Redesigning a minibinder for an REase AHJR-like protein

The target is an REase AHJR-like domain-containing protein from Nitrobacteraceae.

Target sequence: MTADVGEREVIDLVLPRLQAEGYEVYMHPSPSVLPLFMRSYRPDAIALKSGKKVAVEVVRPSDEDRRRIQDLRSLFVGQSDWELMVIYASPSNSTEQLDVASREQIEASIREVESLRAAGQPRPAILLAYATLEAIGRALLPDEFRYPQSSVRLIEVLASQGLITPHEAKIVREASRVRNAVAHGEFGPVDDSLVDSFIEVLATLAEMVPAPSLSP

Starting binder: LEELRTQVRELITYYKAALIALKKRGIKIDSPSIEELNEFYEAAARADEATLRRWIKEFKKARARAFRELLA

Every structure and binding effect here is computed, and none is measured.

1. Our first design, p.Tyr14Phe/p.Arg63Ile/p.Phe67Tyr, ranks far lower than the starting binder, our initial reference, and cannot be placed reliably on the target. In the reference, all three binder residues meet one target loop: Tyr14, on helix 1, lies against Gly162 and Thr165, while on helix 3 Arg63 hydrogen-bonds to the loop's backbone and Phe67 covers Leu163. Isoleucine cannot make those bonds, but the mutations share the blame.

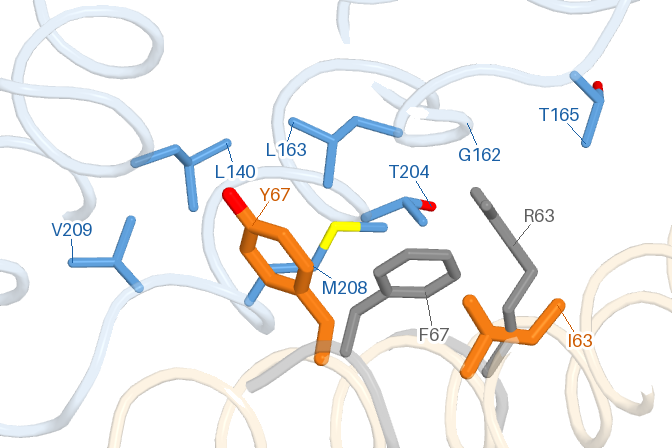
Binder p.Arg63Ile/p.Phe67Tyr, overlaid on the reference pose near target Gly162, Leu163 and Met208, with old side chains gray, new ones orange and target residues blue. These views use one predicted model apiece and draw its polar contacts as dashes; the text goes by what most predictions agree on, which may be fewer bonds.

2. The combination p.Ala64His/p.Arg68Phe/p.Leu71Phe is predicted to be very harmful. Along binder helix 3, Ala64 normally sits against target Glu207, Arg68 bonds to that residue's backbone, and Leu71 touches target Leu140. Three new rings may crowd this face, though without a trustworthy complex we can only guess.

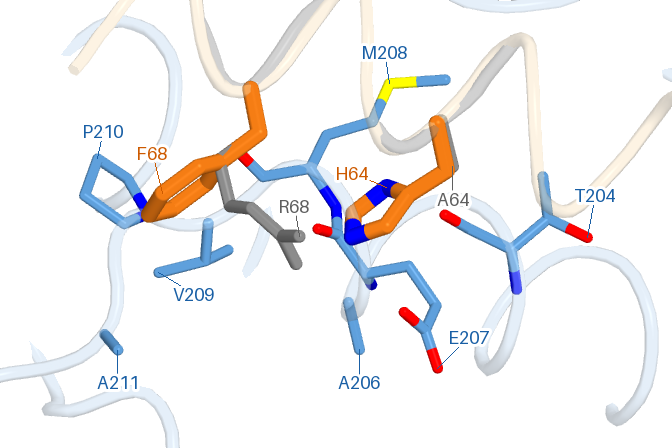
Binder p.Ala64His/p.Arg68Phe on the reference pose, beside target Glu207, Met208 and Pro210.

3. With p.Gln7Phe/p.Arg63Glu/p.Phe67Leu, predicted affinity is much lower and the binding mode is uncertain. Binder Gln7 rests on target His167, and Arg63 forms a salt bridge with target Glu168. A glutamate at 63 could turn that attraction into repulsion, while leucine offers target Leu163 and Met208 less surface than Phe67 does.

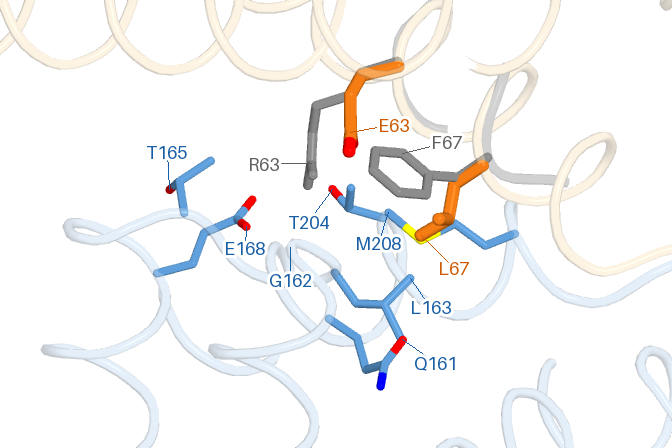
Binder p.Arg63Glu/p.Phe67Leu on the reference pose, near target Leu163, Glu168 and Met208.

4. Next, p.Tyr14Arg/p.Arg68Lys/p.Leu71Gln ranks far lower, with no dependable placement. The binder gives up the ring that lies over target Gly162, Thr165 and Pro166, and the leucine that meets target Leu140. Polar replacements may suit these surfaces poorly, and lysine may not reproduce Arg68's backbone bond.

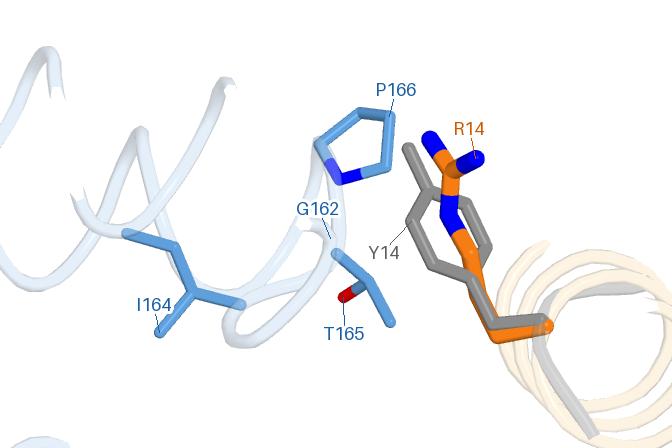
Binder p.Tyr14Arg on the reference pose, beside target Gly162, Thr165 and Pro166.

5. Predicted affinity is far lower for p.Arg63Val/p.Phe67His/p.Leu71Ile, whose docking is unresolved. Valine has no charge to pair with target Glu168, and histidine is a more polar partner for target Leu163 and Met208. Both beta-branched replacements might also weaken binder helix 3.

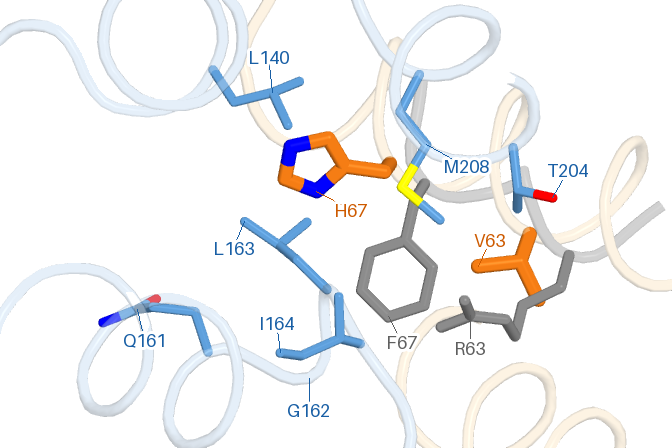
Binder p.Arg63Val/p.Phe67His among target Gly162, Leu163 and Met208.

6. Now take p.Leu11Phe/p.Ala64Tyr/p.Phe67Met, which is predicted to be strongly harmful. Binder Leu11 only grazes target Thr165, but tyrosine at 64 could need more room than target Glu207 leaves, and methionine lacks Phe67's flat face. No credible complex emerges to separate these possibilities.

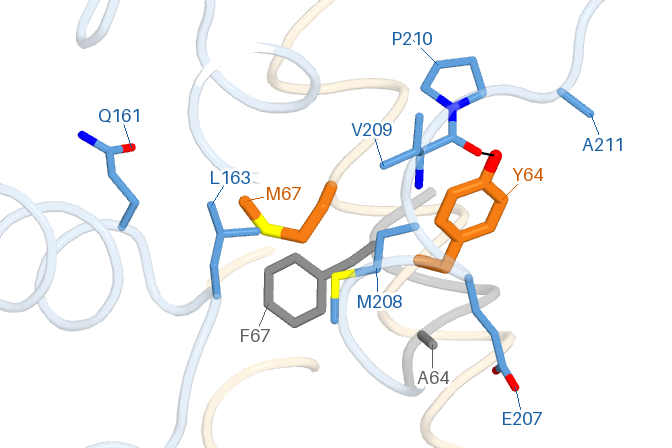
Binder p.Ala64Tyr/p.Phe67Met near target Leu163, Glu207 and Met208.

7. The single mutation p.Gln7Tyr ranks far higher and becomes the reference. On binder helix 1, glutamine reaches only target His167; tyrosine keeps that contact, extends across Glu168 and hydrogen-bonds to it. A broad ring with a polar tip seems well suited to this partly charged helix surface. The gain comes even though binder Arg63 loses its bond to the backbone of target Gly162.

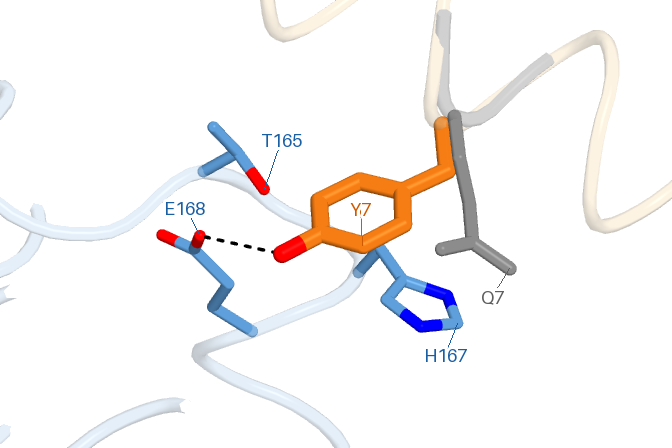
Binder p.Gln7Tyr with target Thr165, His167 and Glu168.

8. Against this reference, p.Tyr7Trp/p.Glu10His/p.Leu71His ranks much lower and finds no convincing fit. Tryptophan lacks the hydroxyl that suits target Glu168. Histidine may also fail to replace binder Glu10, which hydrogen-bonds to target Thr165 and the His167 backbone. Binder Leu71 has only marginal contacts to lose.

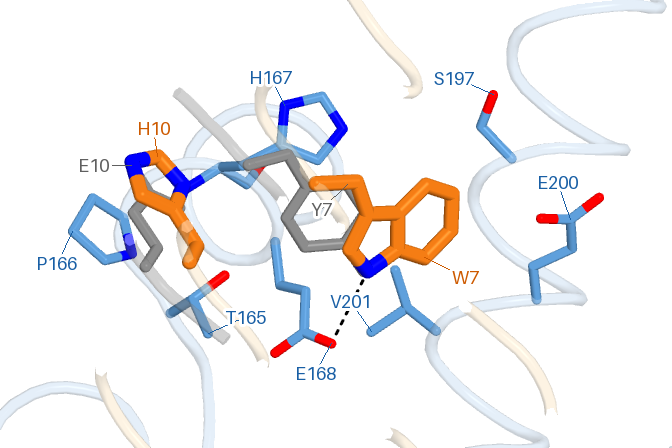
Binder p.Tyr7Trp/p.Glu10His near target Thr165, His167 and Glu168.

9. For p.Tyr7Leu/p.Ala64Asn/p.Arg68Tyr, predicted affinity is again far lower, and the pose is unreliable. Leucine cannot hydrogen-bond to target Glu168, and asparagine brings polar bulk where binder Ala64 meets target Glu207 and Met208. Removing binder Arg68 should relieve a like-charge approach to target Arg103, but any benefit is hidden here.

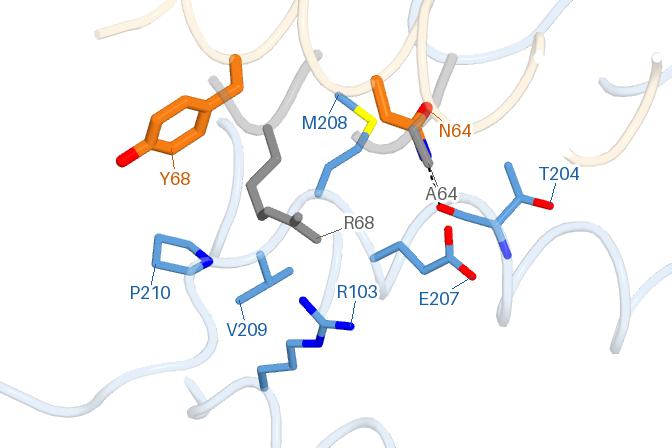
Binder p.Ala64Asn/p.Arg68Tyr near target Arg103, Glu207 and Met208.

10. On its own, p.Arg65Lys is predicted to be harmless, ranking about level with the reference, which we keep. Neither side chain at this helix 3 position holds a lasting contact with the target, and the charge is unchanged.

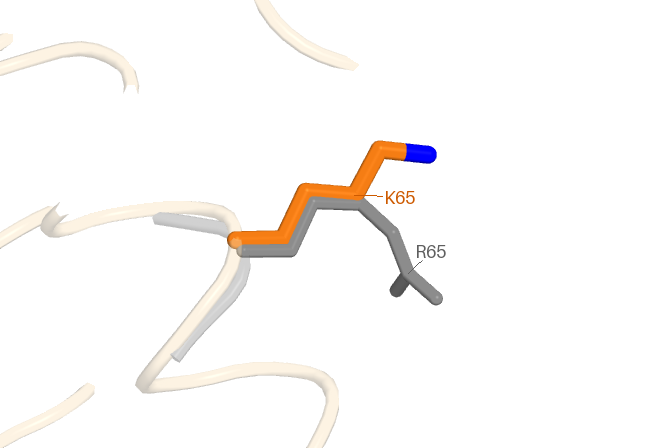
Binder p.Arg65Lys, with no target residue close enough to draw.

11. The design p.Glu3Gln/p.Glu10Arg/p.Arg63His ranks far lower, leaving its position on the target in doubt. Binder Glu3 merely brushes target Lys170, so the other mutations are likelier causes. Arginine reverses the charge facing target Thr165 and His167, and the shorter, mostly neutral histidine is a poor partner for target Glu168.

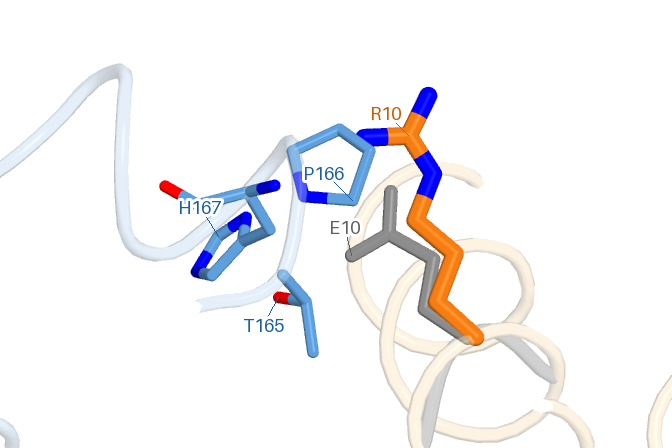
Binder p.Glu10Arg on the reference pose, beside target Thr165, Pro166 and His167.

12. Predicted affinity is essentially unchanged by p.Glu3Asp, and the reference stays. Shortening this side chain near the start of binder helix 1 removes a faint contact with target Lys170, which apparently contributes little.

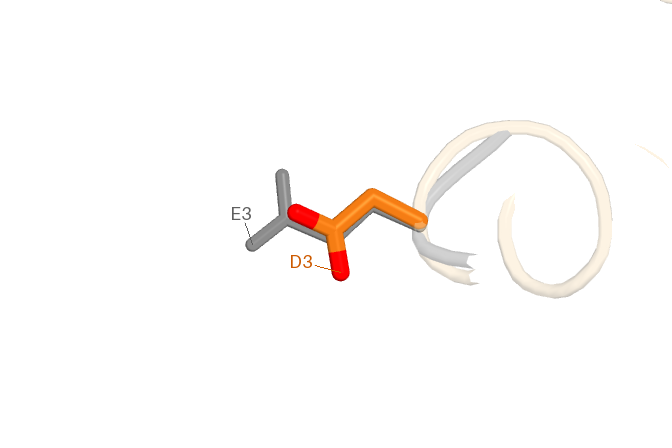
Binder p.Glu3Asp, with the old binder overlaid on the new pose and no target residue close enough to draw.

13. Another single mutation, p.Glu10Lys, is predicted to be severely harmful, and no reliable complex remains. Here we can blame one position. Binder Glu10 bonds to target Thr165 and the His167 backbone just where a target helix begins. Such a site exposes backbone NH groups and generally favors negative charge, so a carboxylate probably caps it as lysine cannot.

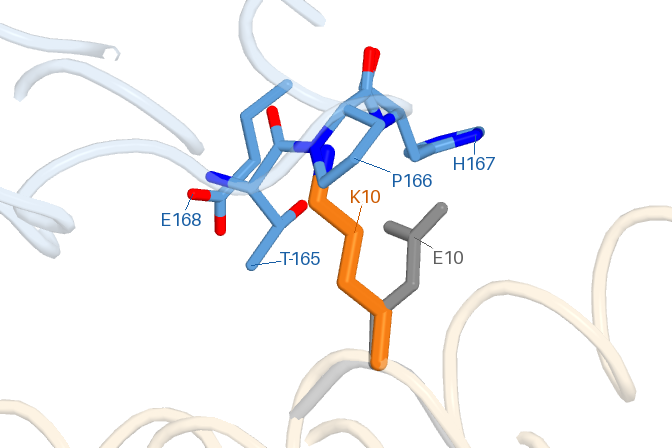
Binder p.Glu10Lys on the reference pose, facing target Thr165, Pro166 and His167.

14. Together, p.Ala18Gly/p.Lys61Trp/p.Arg65Lys are predicted to be helpful, and all carry forward into the reference. Binder position 18 stays clear of the target, but Trp61 and Lys65 make new contacts with target Glu207, and Trp61 also reaches Ala203. Binder Arg68 trades its backbone bond, and its contacts with target Val209 and Pro210, for a salt bridge to Glu207, while binder Arg63 gains contact with target Met208. Since p.Arg65Lys alone is neutral, the tryptophan's added surface is a plausible cause, though it is never isolated.

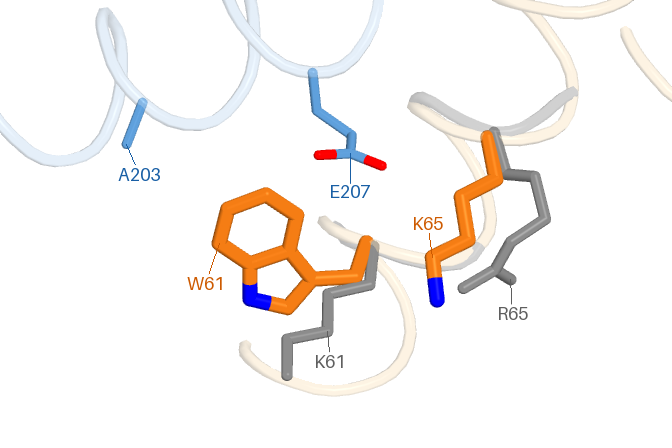
Binder p.Lys61Trp/p.Arg65Lys beside target Ala203 and Glu207.

15. With p.Glu3Phe/p.Glu10Asn/p.Ala64Gln, the binder ranks far lower and its orientation is uncertain. Binder Glu3 has no lasting contact to lose. Asparagine, however, shortens and neutralizes the side chain bonding to target Thr165 and His167, and glutamine may crowd target Glu207 and Met208.

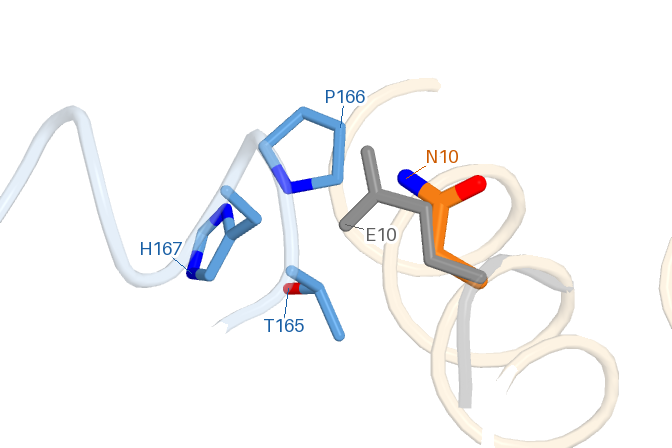
Binder p.Glu10Asn on the reference pose, near target Thr165, Pro166 and His167.

16. Predicted affinity is higher for p.Glu3Asp/p.Ile20Arg/p.Lys60Ala, which becomes the reference. Binder Asp3 just grazes target His167, and position 20 stays off the interface. Replacing binder Lys60 exchanges a salt bridge to target Glu200 for a slight touch on Thr204. These contacts do not explain the gain, but that bridge appears dispensable.

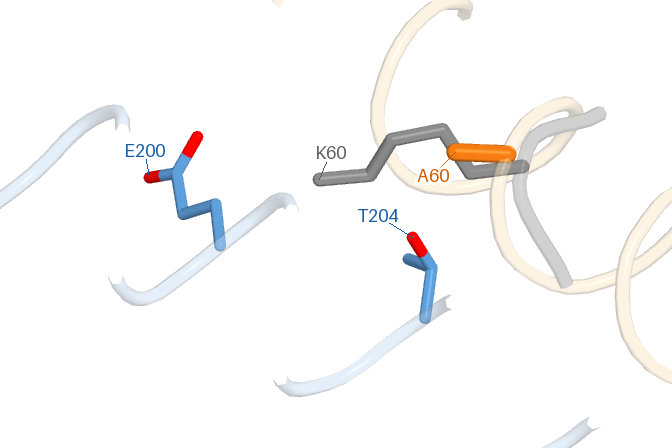
Binder p.Lys60Ala near target Glu200 and Thr204.

17. Tested alone, p.Glu10Asn ranks lower, so we keep glutamate. Binder Asn10 still touches target Thr165, but loses the hydrogen bonds and the contacts with target Pro166 and His167. The penalty is milder than lysine's on an earlier reference, suggesting that both reach and negative charge matter.

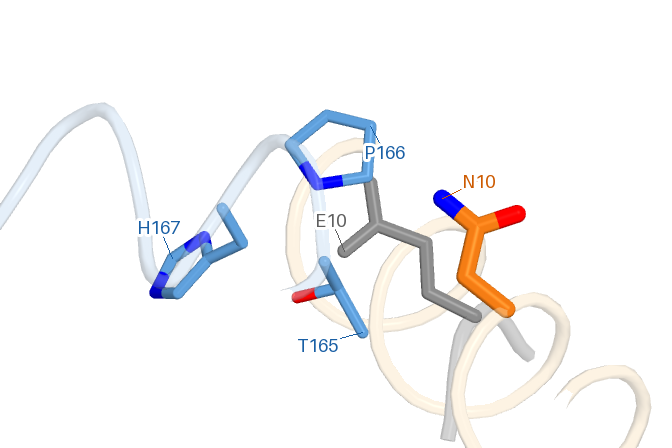
Binder p.Glu10Asn with target Thr165, Pro166 and His167.

18. The combination p.Arg63Gly/p.Phe67Val/p.Ala72Ser is predicted to be very harmful, with no well-defined complex. Glycine removes the salt bridge to target Glu168 and may loosen binder helix 3, while valine would cover less of target Leu163 and Met208. The binder's terminal Ala72 only skims target Pro210 and probably matters less.

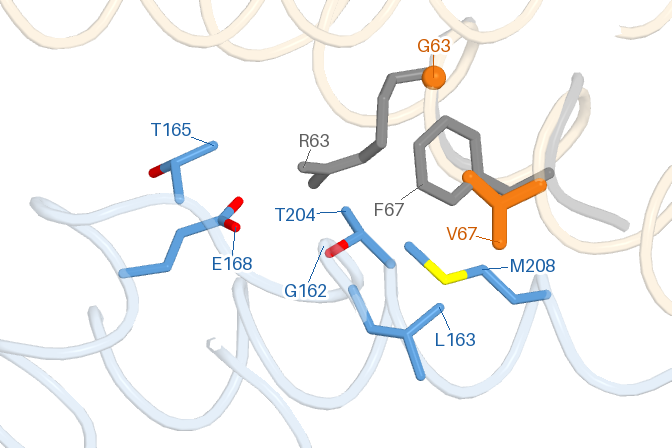
Binder p.Arg63Gly/p.Phe67Val on the reference pose, near target Leu163, Glu168 and Met208.

The best design is therefore number 16, which ranks far higher than the start and has a confidently predicted interface. It carries p.Glu3Asp/p.Gln7Tyr/p.Ala18Gly/p.Ile20Arg/p.Lys60Ala/p.Lys61Trp/p.Arg65Lys.

Final binder: LEDLRTYVRELITYYKAGLRALKKRGIKIDSPSIEELNEFYEAAARADEATLRRWIKEFAWARAKAFRELLA

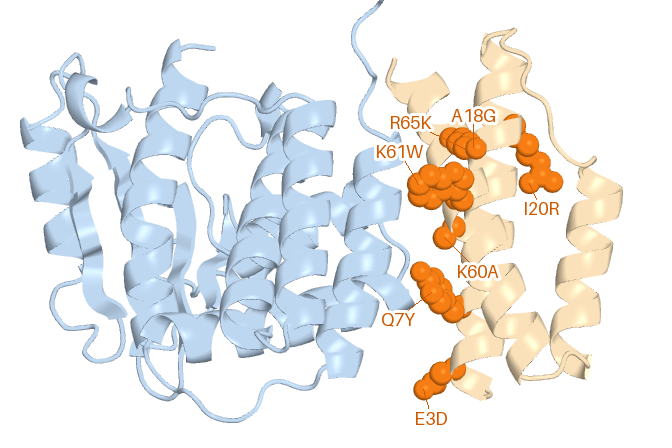
The whole final complex, with the target pale blue, the binder pale orange and side chains that differ from the start as orange spheres.

So what does this target want? On binder helix 1, the predictions favor tyrosine at 7, lying across target His167 and bonding to Glu168, and glutamate at 10, bonding to target Thr165 and the His167 backbone. Single mutations support both choices. Binder Tyr14 adds a ring over target Gly162, Thr165 and Pro166.

On helix 3, they favor Arg63 paired with target Glu168, a small Ala64 against target Thr204, Glu207 and Met208, and Phe67 over target Leu163 and Met208. Binder Trp61, Lys65 and Arg68 surround target Glu207 with an aromatic surface and positive charge. This evidence, like that for Tyr14, is weaker because it rests on grouped mutations.

Above all, the predictions argue against a positive or shorter, neutral side chain at binder position 10. They also discourage enlarging Ala64 or replacing Arg63 or Phe67, since every design that does so ranks far lower.